Designing a minibinder against DNA gyrase inhibitory protein

The binder covers two exposed strand edges and the face of a neighbouring helix on DNA gyrase inhibitory protein from Gammaproteobacteria. It is a 76-residue minibinder whose two strands pair with those edges while its two helices lie against the surface alongside. All structures and binding effects here come from computed models of the complex, not from measurements.

Target sequence: MNYEIKQEEKRTVAGFHLVGPWEQTVKKGFEQLMMWVDSKNIVPKEWVAVYYDNPDETPAEKLRCDTVVTVPGYFTLPENSEGVILTEITGGQYAVAGSSCSR

Starting binder sequence: MTQRELVEIISELMADFAAEHGAPGAIGAVVPEPEDEDGDDEVRLELIFPPGVPPELIVAAYEAAARKLRELLRRR

Here is the predicted structure of the unmutated complex.
Amino acid sequence: MNYEIKQEEKRTVAGFHLVGPWEQTVKKGFEQLMMWVDSKNIVPKEWVAVYYDNPDETPAEKLRCDTVVTVPGYFTLPENSEGVILTEITGGQYAVAGSSCSR
Amino acid sequence: MTQRELVEIISELMADFAAEHGAPGAIGAVVPEPEDEDGDDEVRLELIFPPGVPPELIVAAYEAAARKLRELLRRR
Repeated sequence: MNYEIKQEEKRTVAGFHLVGPWEQTVKKGFEQLMMWVDSKNIVPKEWVAVYYDNPDETPAEKLRCDTVVTVPGYFTLPENSEGVILTEITGGQYAVAGSSCSR
Repeated sequence: MTQRELVEIISELMADFAAEHGAPGAIGAVVPEPEDEDGDDEVRLELIFPPGVPPELIVAAYEAAARKLRELLRRR
């Protein structure tokens, strides 16, 4: 068992909120995110997906997700950041599983 | 590894995770390893779940996602 219950700090994040089938929207969202990050010379610390709905209970066309990068708490959106959200992922207690992976 | 290559891996990984293990409140985070390391490409994967998700679901989701991530890294 390689998970633990942890207190996670809140994360300030910027990127895109998407609605639709996750197989499509997660991919579109990360593509948009990469283009935005590159165009603004942002150096992301983390690349993050957030899933908001239960796919067993929500029709695919209404599923919500975010594709975002973690930024410093003082971050503000640059000019020409149309459609980009700046928000926080709530801190608190979570079950976290993680490790490093390589070839 | 280029940023485009990294994002393509993250994108496929997170779309696959969503299809198999997506749940309300689930969060997937990928952190590239420090750029001054020579050798193999390496990333850190974290799956973050709200309290109350059964441990067996967390373990199954993580094992599947880690296996997929290693596969994607190996294909490069």

Every mutation is in the binder, and target residues are identified as such. Each mutant is built on and compared with the reference, the best design so far, which at first is the starting binder.

Q: Is tyrosine in place of both Pro24 and Leu47 a gain, a loss or neutral for predicted binding?

A: A large loss. Pro24, in a loop, rests against target Asp53 and Asn54, whereas tyrosine only grazes the latter. On the second strand, Tyr47 keeps the backbone hydrogen bond to target Ala97, but neighbouring Glu46 loses its salt bridge to target Arg11. One or both bulky rings may fit poorly.

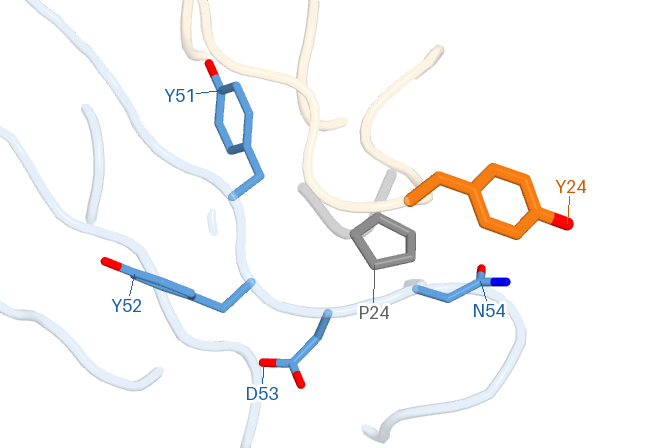
Tyrosine (orange) in place of Pro24 (gray), beside target Tyr51, Tyr52, Asp53 and Asn54 (blue). Here and below, any dashes link polar atoms that lie close in one sampled model; only those that persist from model to model count as bonds in the text.

Q: What's the verdict on tyrosine in place of Gln3 and alanine in place of Val30?

A: Unfavourable, with much weaker predicted binding. Both original residues hold target Trp47, Gln3 by packing from the first helix and Val30 by a backbone hydrogen bond from the first strand. Both interactions disappear, and Ile10 loses hold of target Phe30 and Trp47. Alanine favours strands less than valine does, which may help loosen this region.

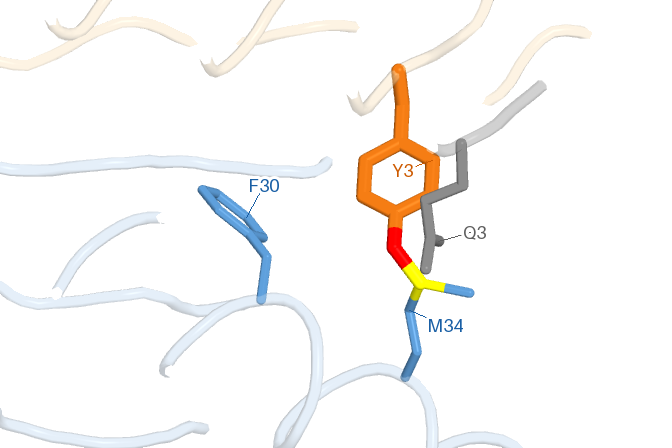
Tyrosine in place of Gln3 near target Phe30 and Met34, with the old binder overlaid on the new pose.

Q: Good or bad for predicted binding: glutamate in place of Gln3, arginine in place of Ser11 and threonine in place of Ile27?

A: Very bad. Glu3 still meets target Trp47 but brings a negative charge near target Asp38. Thr27 gives up isoleucine's packing against target Val50. Arg11 adds a salt bridge to target Glu31, yet charge repulsion and a more polar first strand may outweigh it.

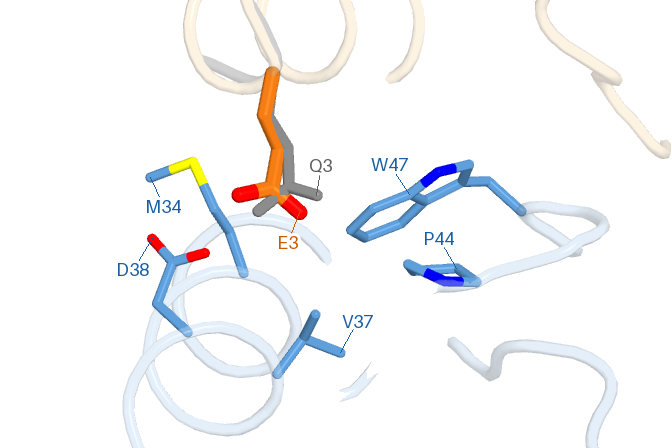
Glutamate in place of Gln3, with target Met34, Val37, Asp38 and Trp47.

Q: Is tyrosine in place of Glu33, with leucine in place of Pro50, a gain, a loss or neutral?

A: A predicted loss. Both sit in loops. Position 33 only brushes target Ser100 either way, while Leu50 packs more closely against target Tyr94 than proline does. The contacts do not explain the decline.

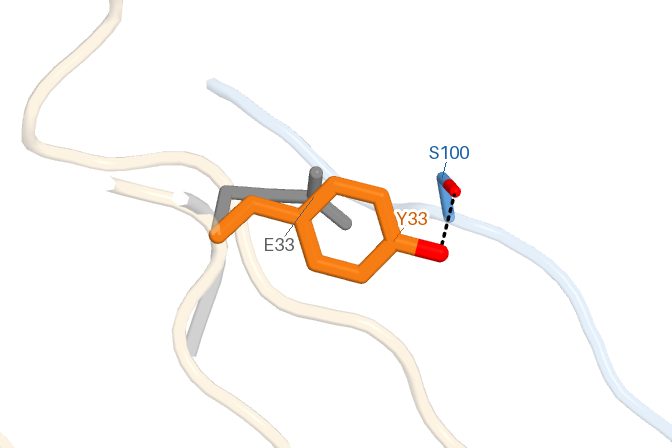
Tyrosine in place of Glu33, near target Ser100.

Q: What's the verdict on arginine in place of Ala23 and glutamate in place of Pro24?

A: Favourable: predicted binding improves. Arg23, like alanine, only skims the target. Glu24 lies against target Tyr52 and Asp53 and forms a new backbone hydrogen bond with the latter. Replacing proline frees the loop's backbone and supplies an amide hydrogen, which may help, though neither mutation is tested alone. Both enter the reference.

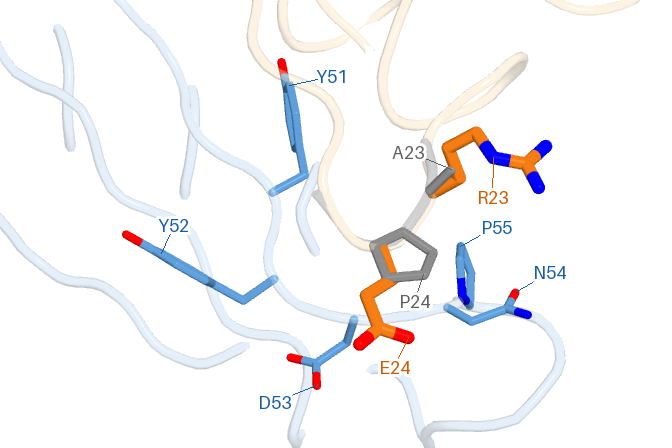
Glutamate in place of Pro24 and arginine in place of Ala23, along target Tyr51 to Pro55.

Q: Good or bad for predicted binding: tryptophan in place of Leu6, leucine in place of Ala26 and valine in place of Leu69?

A: Neither. Trp6 loses leucine's faint touch on target Trp47, and Val69 preserves the packing against target Cys101. Leu26 adds side-chain contact with target Tyr51 while Phe17 loses it, possibly an even trade.

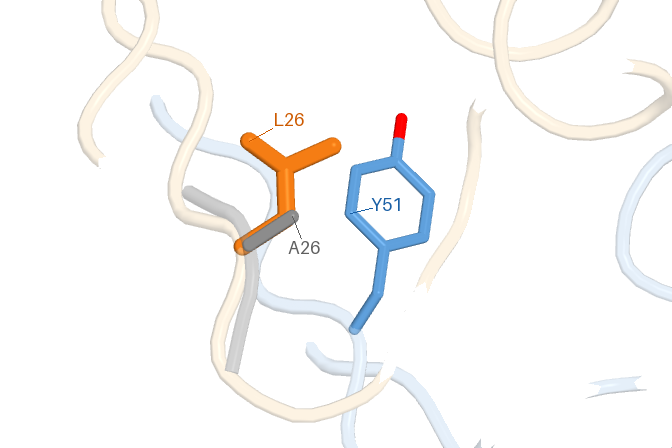
Leucine in place of Ala26, beside target Tyr51.

Q: Is valine in place of both Ile10 and Leu47 a gain, a loss or neutral?

A: Neutral, as modelled. Val10 still reaches target Phe30 and Trp47, and Val47 retains the backbone bond to target Ala97. Slightly smaller hydrophobic side chains appear sufficient at both sites.

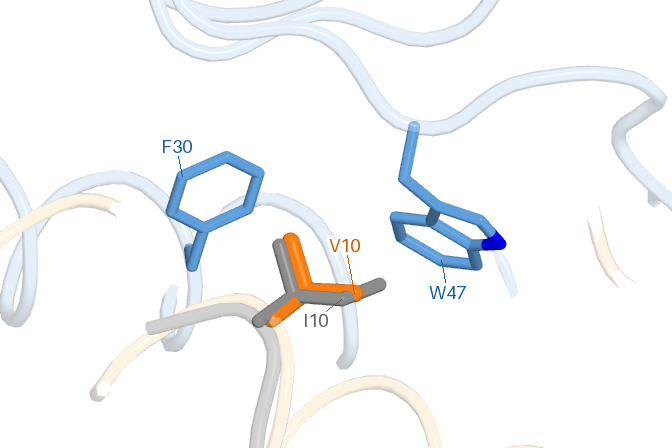
Valine in place of Ile10, with target Phe30 and Trp47.

Q: What's the verdict on tryptophan in place of Phe49 and glutamate in place of Arg74?

A: Neutral. Predicted binding is about the same. Trp49 keeps the backbone bond to target Ala95 and adds packing there, while Glu74, on the second helix, loses a marginal contact with target Arg103. The reference stands.

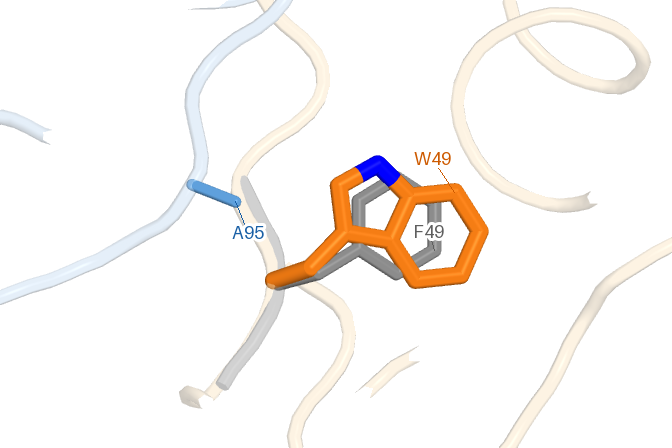
Tryptophan in place of Phe49, beside target Ala95.

Q: Good or bad for predicted binding: arginine in place of Gln3, glutamate in place of Arg4 and isoleucine in place of Pro50?

A: Bad. Arg3 turns a hydrogen bond with target Asp38 into a salt bridge, but Glu4 forfeits arginine's salt bridge to target Glu31. Ile50 gains packing against target Tyr94, as leucine does. Both mutants lacking Pro50 fare worse, so its rigid ring may support the loop, although the charge reversal at position 4 could also be responsible here.

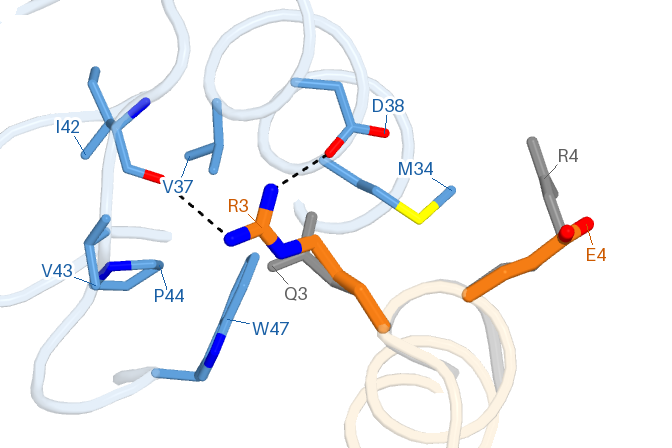
Arginine in place of Gln3 and glutamate in place of Arg4, with target Met34, Val37, Asp38, Ile42 and Trp47.

Q: Is glutamate in place of Ser11, with isoleucine in place of Gly28, a gain, a loss or neutral?

A: Neutral in the prediction. Ile28 keeps the backbone bond to target Ala49 and also reaches target Tyr51. Glu11 leaves target Phe30 for target Lys27 and the like-charged Glu31. Repulsion may cancel a benefit from filling out the strand.

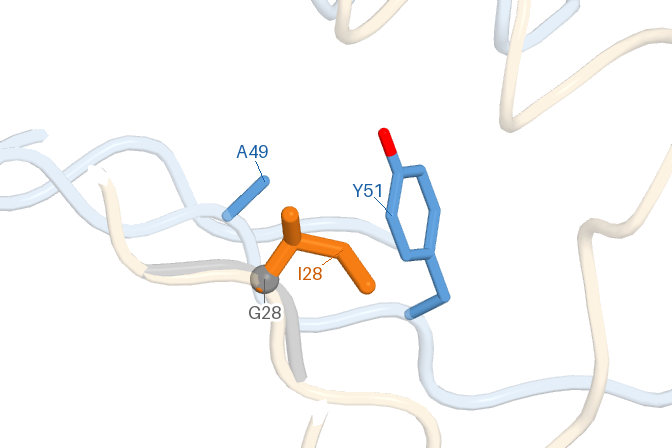
Isoleucine in place of Gly28, with target Ala49 and Tyr51.

Q: What's the verdict on histidine in place of Glu24, phenylalanine in place of Val30 and tryptophan in place of Phe49?

A: Unfavourable, with far weaker computed binding. The positions keep their backbone bonds to target Asp53, Trp47 and Ala95 respectively, and the new phenylalanine even packs against target Trp47, so the contacts offer no clear cause. Since Trp49 is tolerated in an earlier mutant and both replacements of Val30 accompany large losses, position 30 is a plausible suspect.

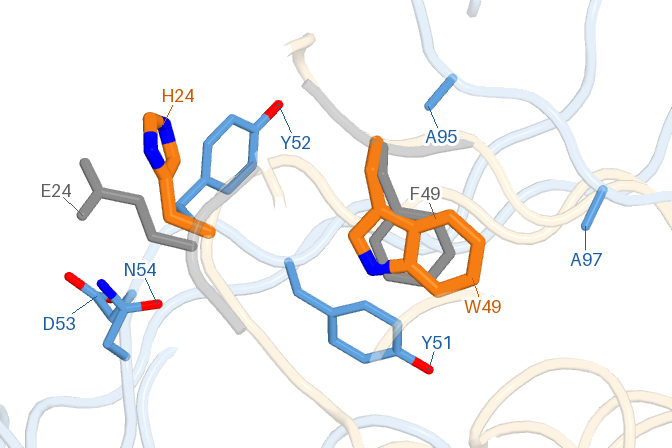
Histidine in place of Glu24 and tryptophan in place of Phe49, with target Tyr51 to Asn54, Ala95 and Ala97.

Q: Good or bad for predicted binding: valine in place of Gly28, isoleucine in place of Ala29 and valine in place of Glu42?

A: Good. Val28 keeps the backbone bond to target Ala49. Where Ala29 hardly reaches the surface, Ile29 settles against target Arg11, Glu46 and Val48. Val42, in a loop, loosens contact with target Ser100 and Ser102. Beta-branched residues suit strands, so a steadier, better-packed first strand is a likely explanation, though the credit cannot be divided. All three mutations join the reference.

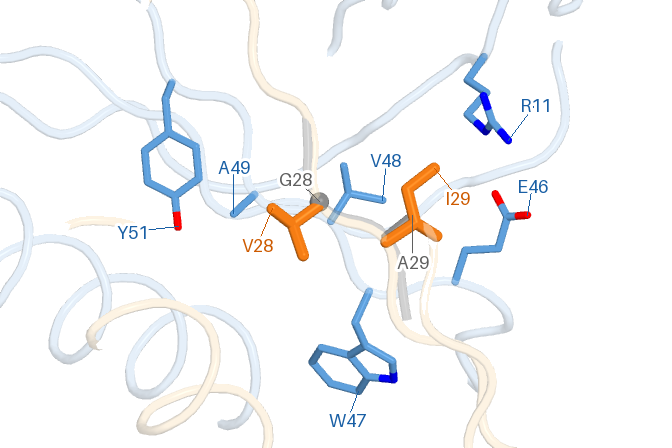
Valine in place of Gly28 and isoleucine in place of Ala29, with target Arg11, Glu46 to Ala49 and Tyr51.

Q: Is the mutant with alanine in place of Met14, aspartate in place of Glu24 and leucine in place of Val28 a gain, a loss or neutral?

A: Neutral for predicted binding. On the first helix, Ala14 no longer reaches target Ala49 but still meets target Val26 and Phe30. Asp24 and Leu28 maintain the backbone bonds to target Asp53 and Ala49. A new salt bridge from Arg23 to target Asp56 may offset the lost packing.

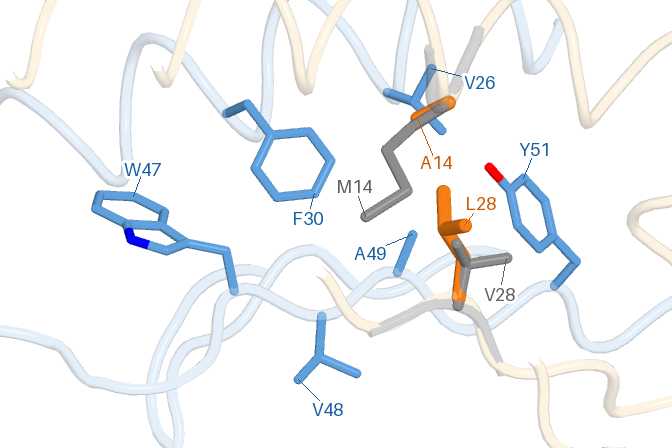
Alanine in place of Met14 and leucine in place of Val28, with target Val26, Phe30, Ala49 and Tyr51.

Q: What's the verdict on leucine in place of Glu24, valine in place of Ala26 and phenylalanine in place of Leu45?

A: Neutral. Modelled binding hardly moves. Leu24 lets go of the target loop around Asp53, and positions 25 and 26 lose their backbone bonds to target Tyr51. On the second strand, Phe45 adds packing across target Gly98, Ser99 and Cys101, perhaps compensating.

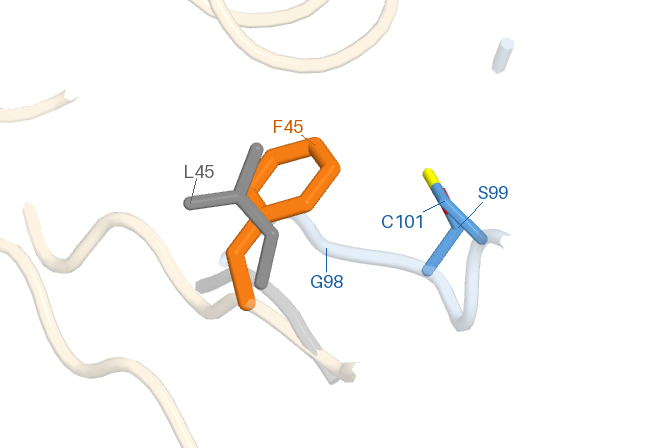
Phenylalanine in place of Leu45, with target Gly98, Ser99 and Cys101.

Q: Good or bad for predicted binding: glutamate in place of Arg23, proline in place of Glu24 and leucine in place of Pro51?

A: Neither good nor bad. Position 23 stays peripheral, and Pro24 touches target Asp53 without the backbone bond. Leu51 extends proline's contact with target Gln93 to target Ile5 and Tyr94. This packing may make up the difference, or the bond may matter little in this reference.

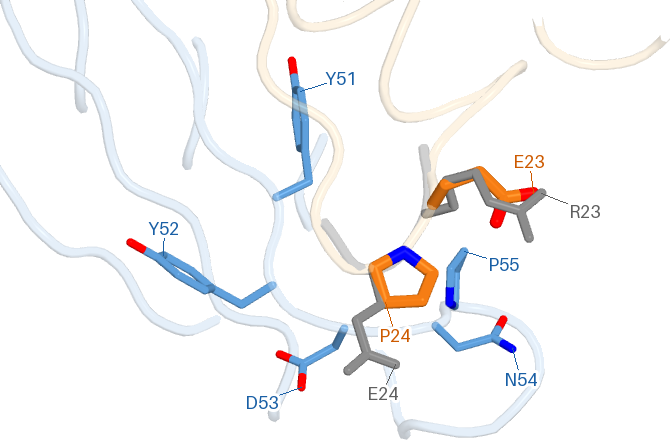
Proline in place of Glu24 and glutamate in place of Arg23, along target Tyr51 to Pro55.

Q: Is tyrosine in place of Phe17, with threonine in place of Ile29, a gain, a loss or neutral?

A: Neutral, as computed. Either ring at position 17 rests against target Tyr51. Thr29 loses target Arg11 but holds target Glu46 and Val48, suggesting that its branched shape does much of isoleucine's job.

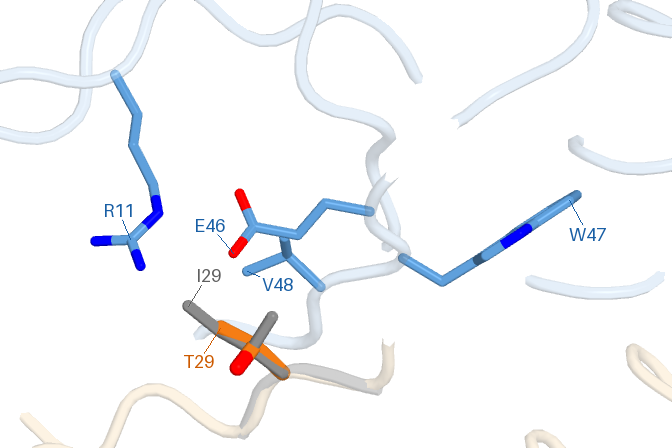
Threonine in place of Ile29, with target Arg11, Glu46, Trp47 and Val48.

Q: What's the verdict on alanine in place of Ile10 and isoleucine in place of Val28?

A: Neutral, with little change in expected binding. Ala10 surrenders most of the contact with target Phe30 and Trp47, while Ile28 adds packing against target Ala49 and Tyr51. Bulk gained on the strand may balance bulk lost from the helix.

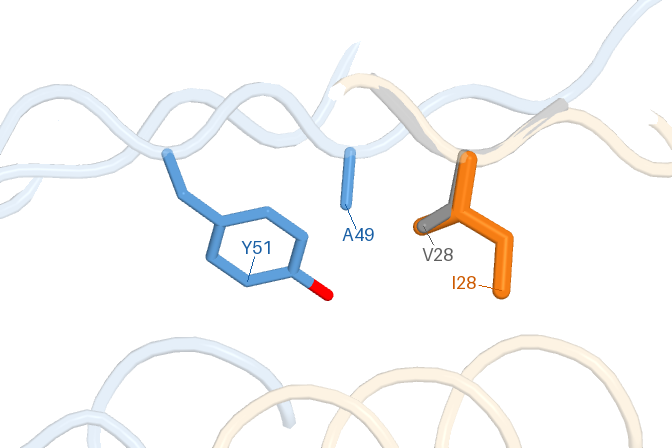
Isoleucine in place of Val28, with target Ala49 and Tyr51.

The best design overall carries Arg23, Glu24, Val28, Ile29 and Val42. It is predicted to bind far better than the starting binder, and its interface is modelled with confidence.

Final binder sequence: MTQRELVEIISELMADFAAEHGREGAIVIVVPEPEDEDGDDVVRLELIFPPGVPPELIVAAYEAAARKLRELLRRR

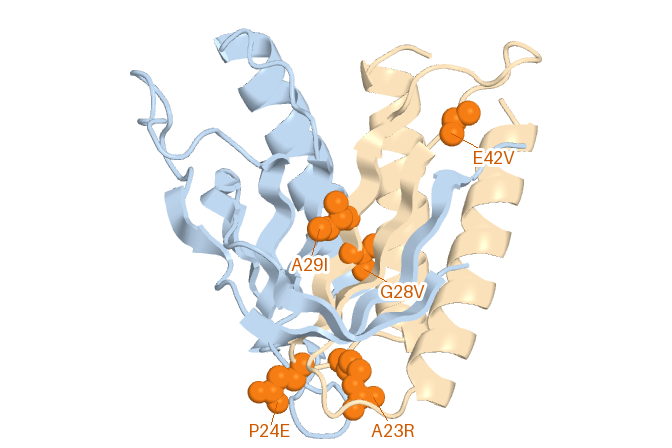
The whole final complex, with the target pale blue, the binder pale orange and side chains that differ from the start as orange spheres.

The predictions favour a binder that pairs with both target edges. Positions 25, 26, 28 and 30 bond to the backbone of target Tyr51, Ala49 and Trp47, while positions 43, 45, 47 and 49 follow the target from Cys101 to Ala95. On the first helix, Val7, Ile10 and Met14 provide hydrophobic cover around target Phe30 and Trp47, and an aromatic residue at 17 meets target Tyr51. On the second, Tyr62, never varied, bonds to target Ser99.

Because the mutations come in groups, individual preferences remain inferences. The models favour branched side chains at 28 and 29, valine at 30, glutamine at 3, proline at 50 and a modest aliphatic residue at 47. Glutamate suits position 24, though several alternatives are tolerated. The predictions argue against an acid near target Asp38, tyrosines at 24 and 47 together, and loosening the strand's hold on target Trp47. Added bulk often makes new contacts on this target without improving predicted binding.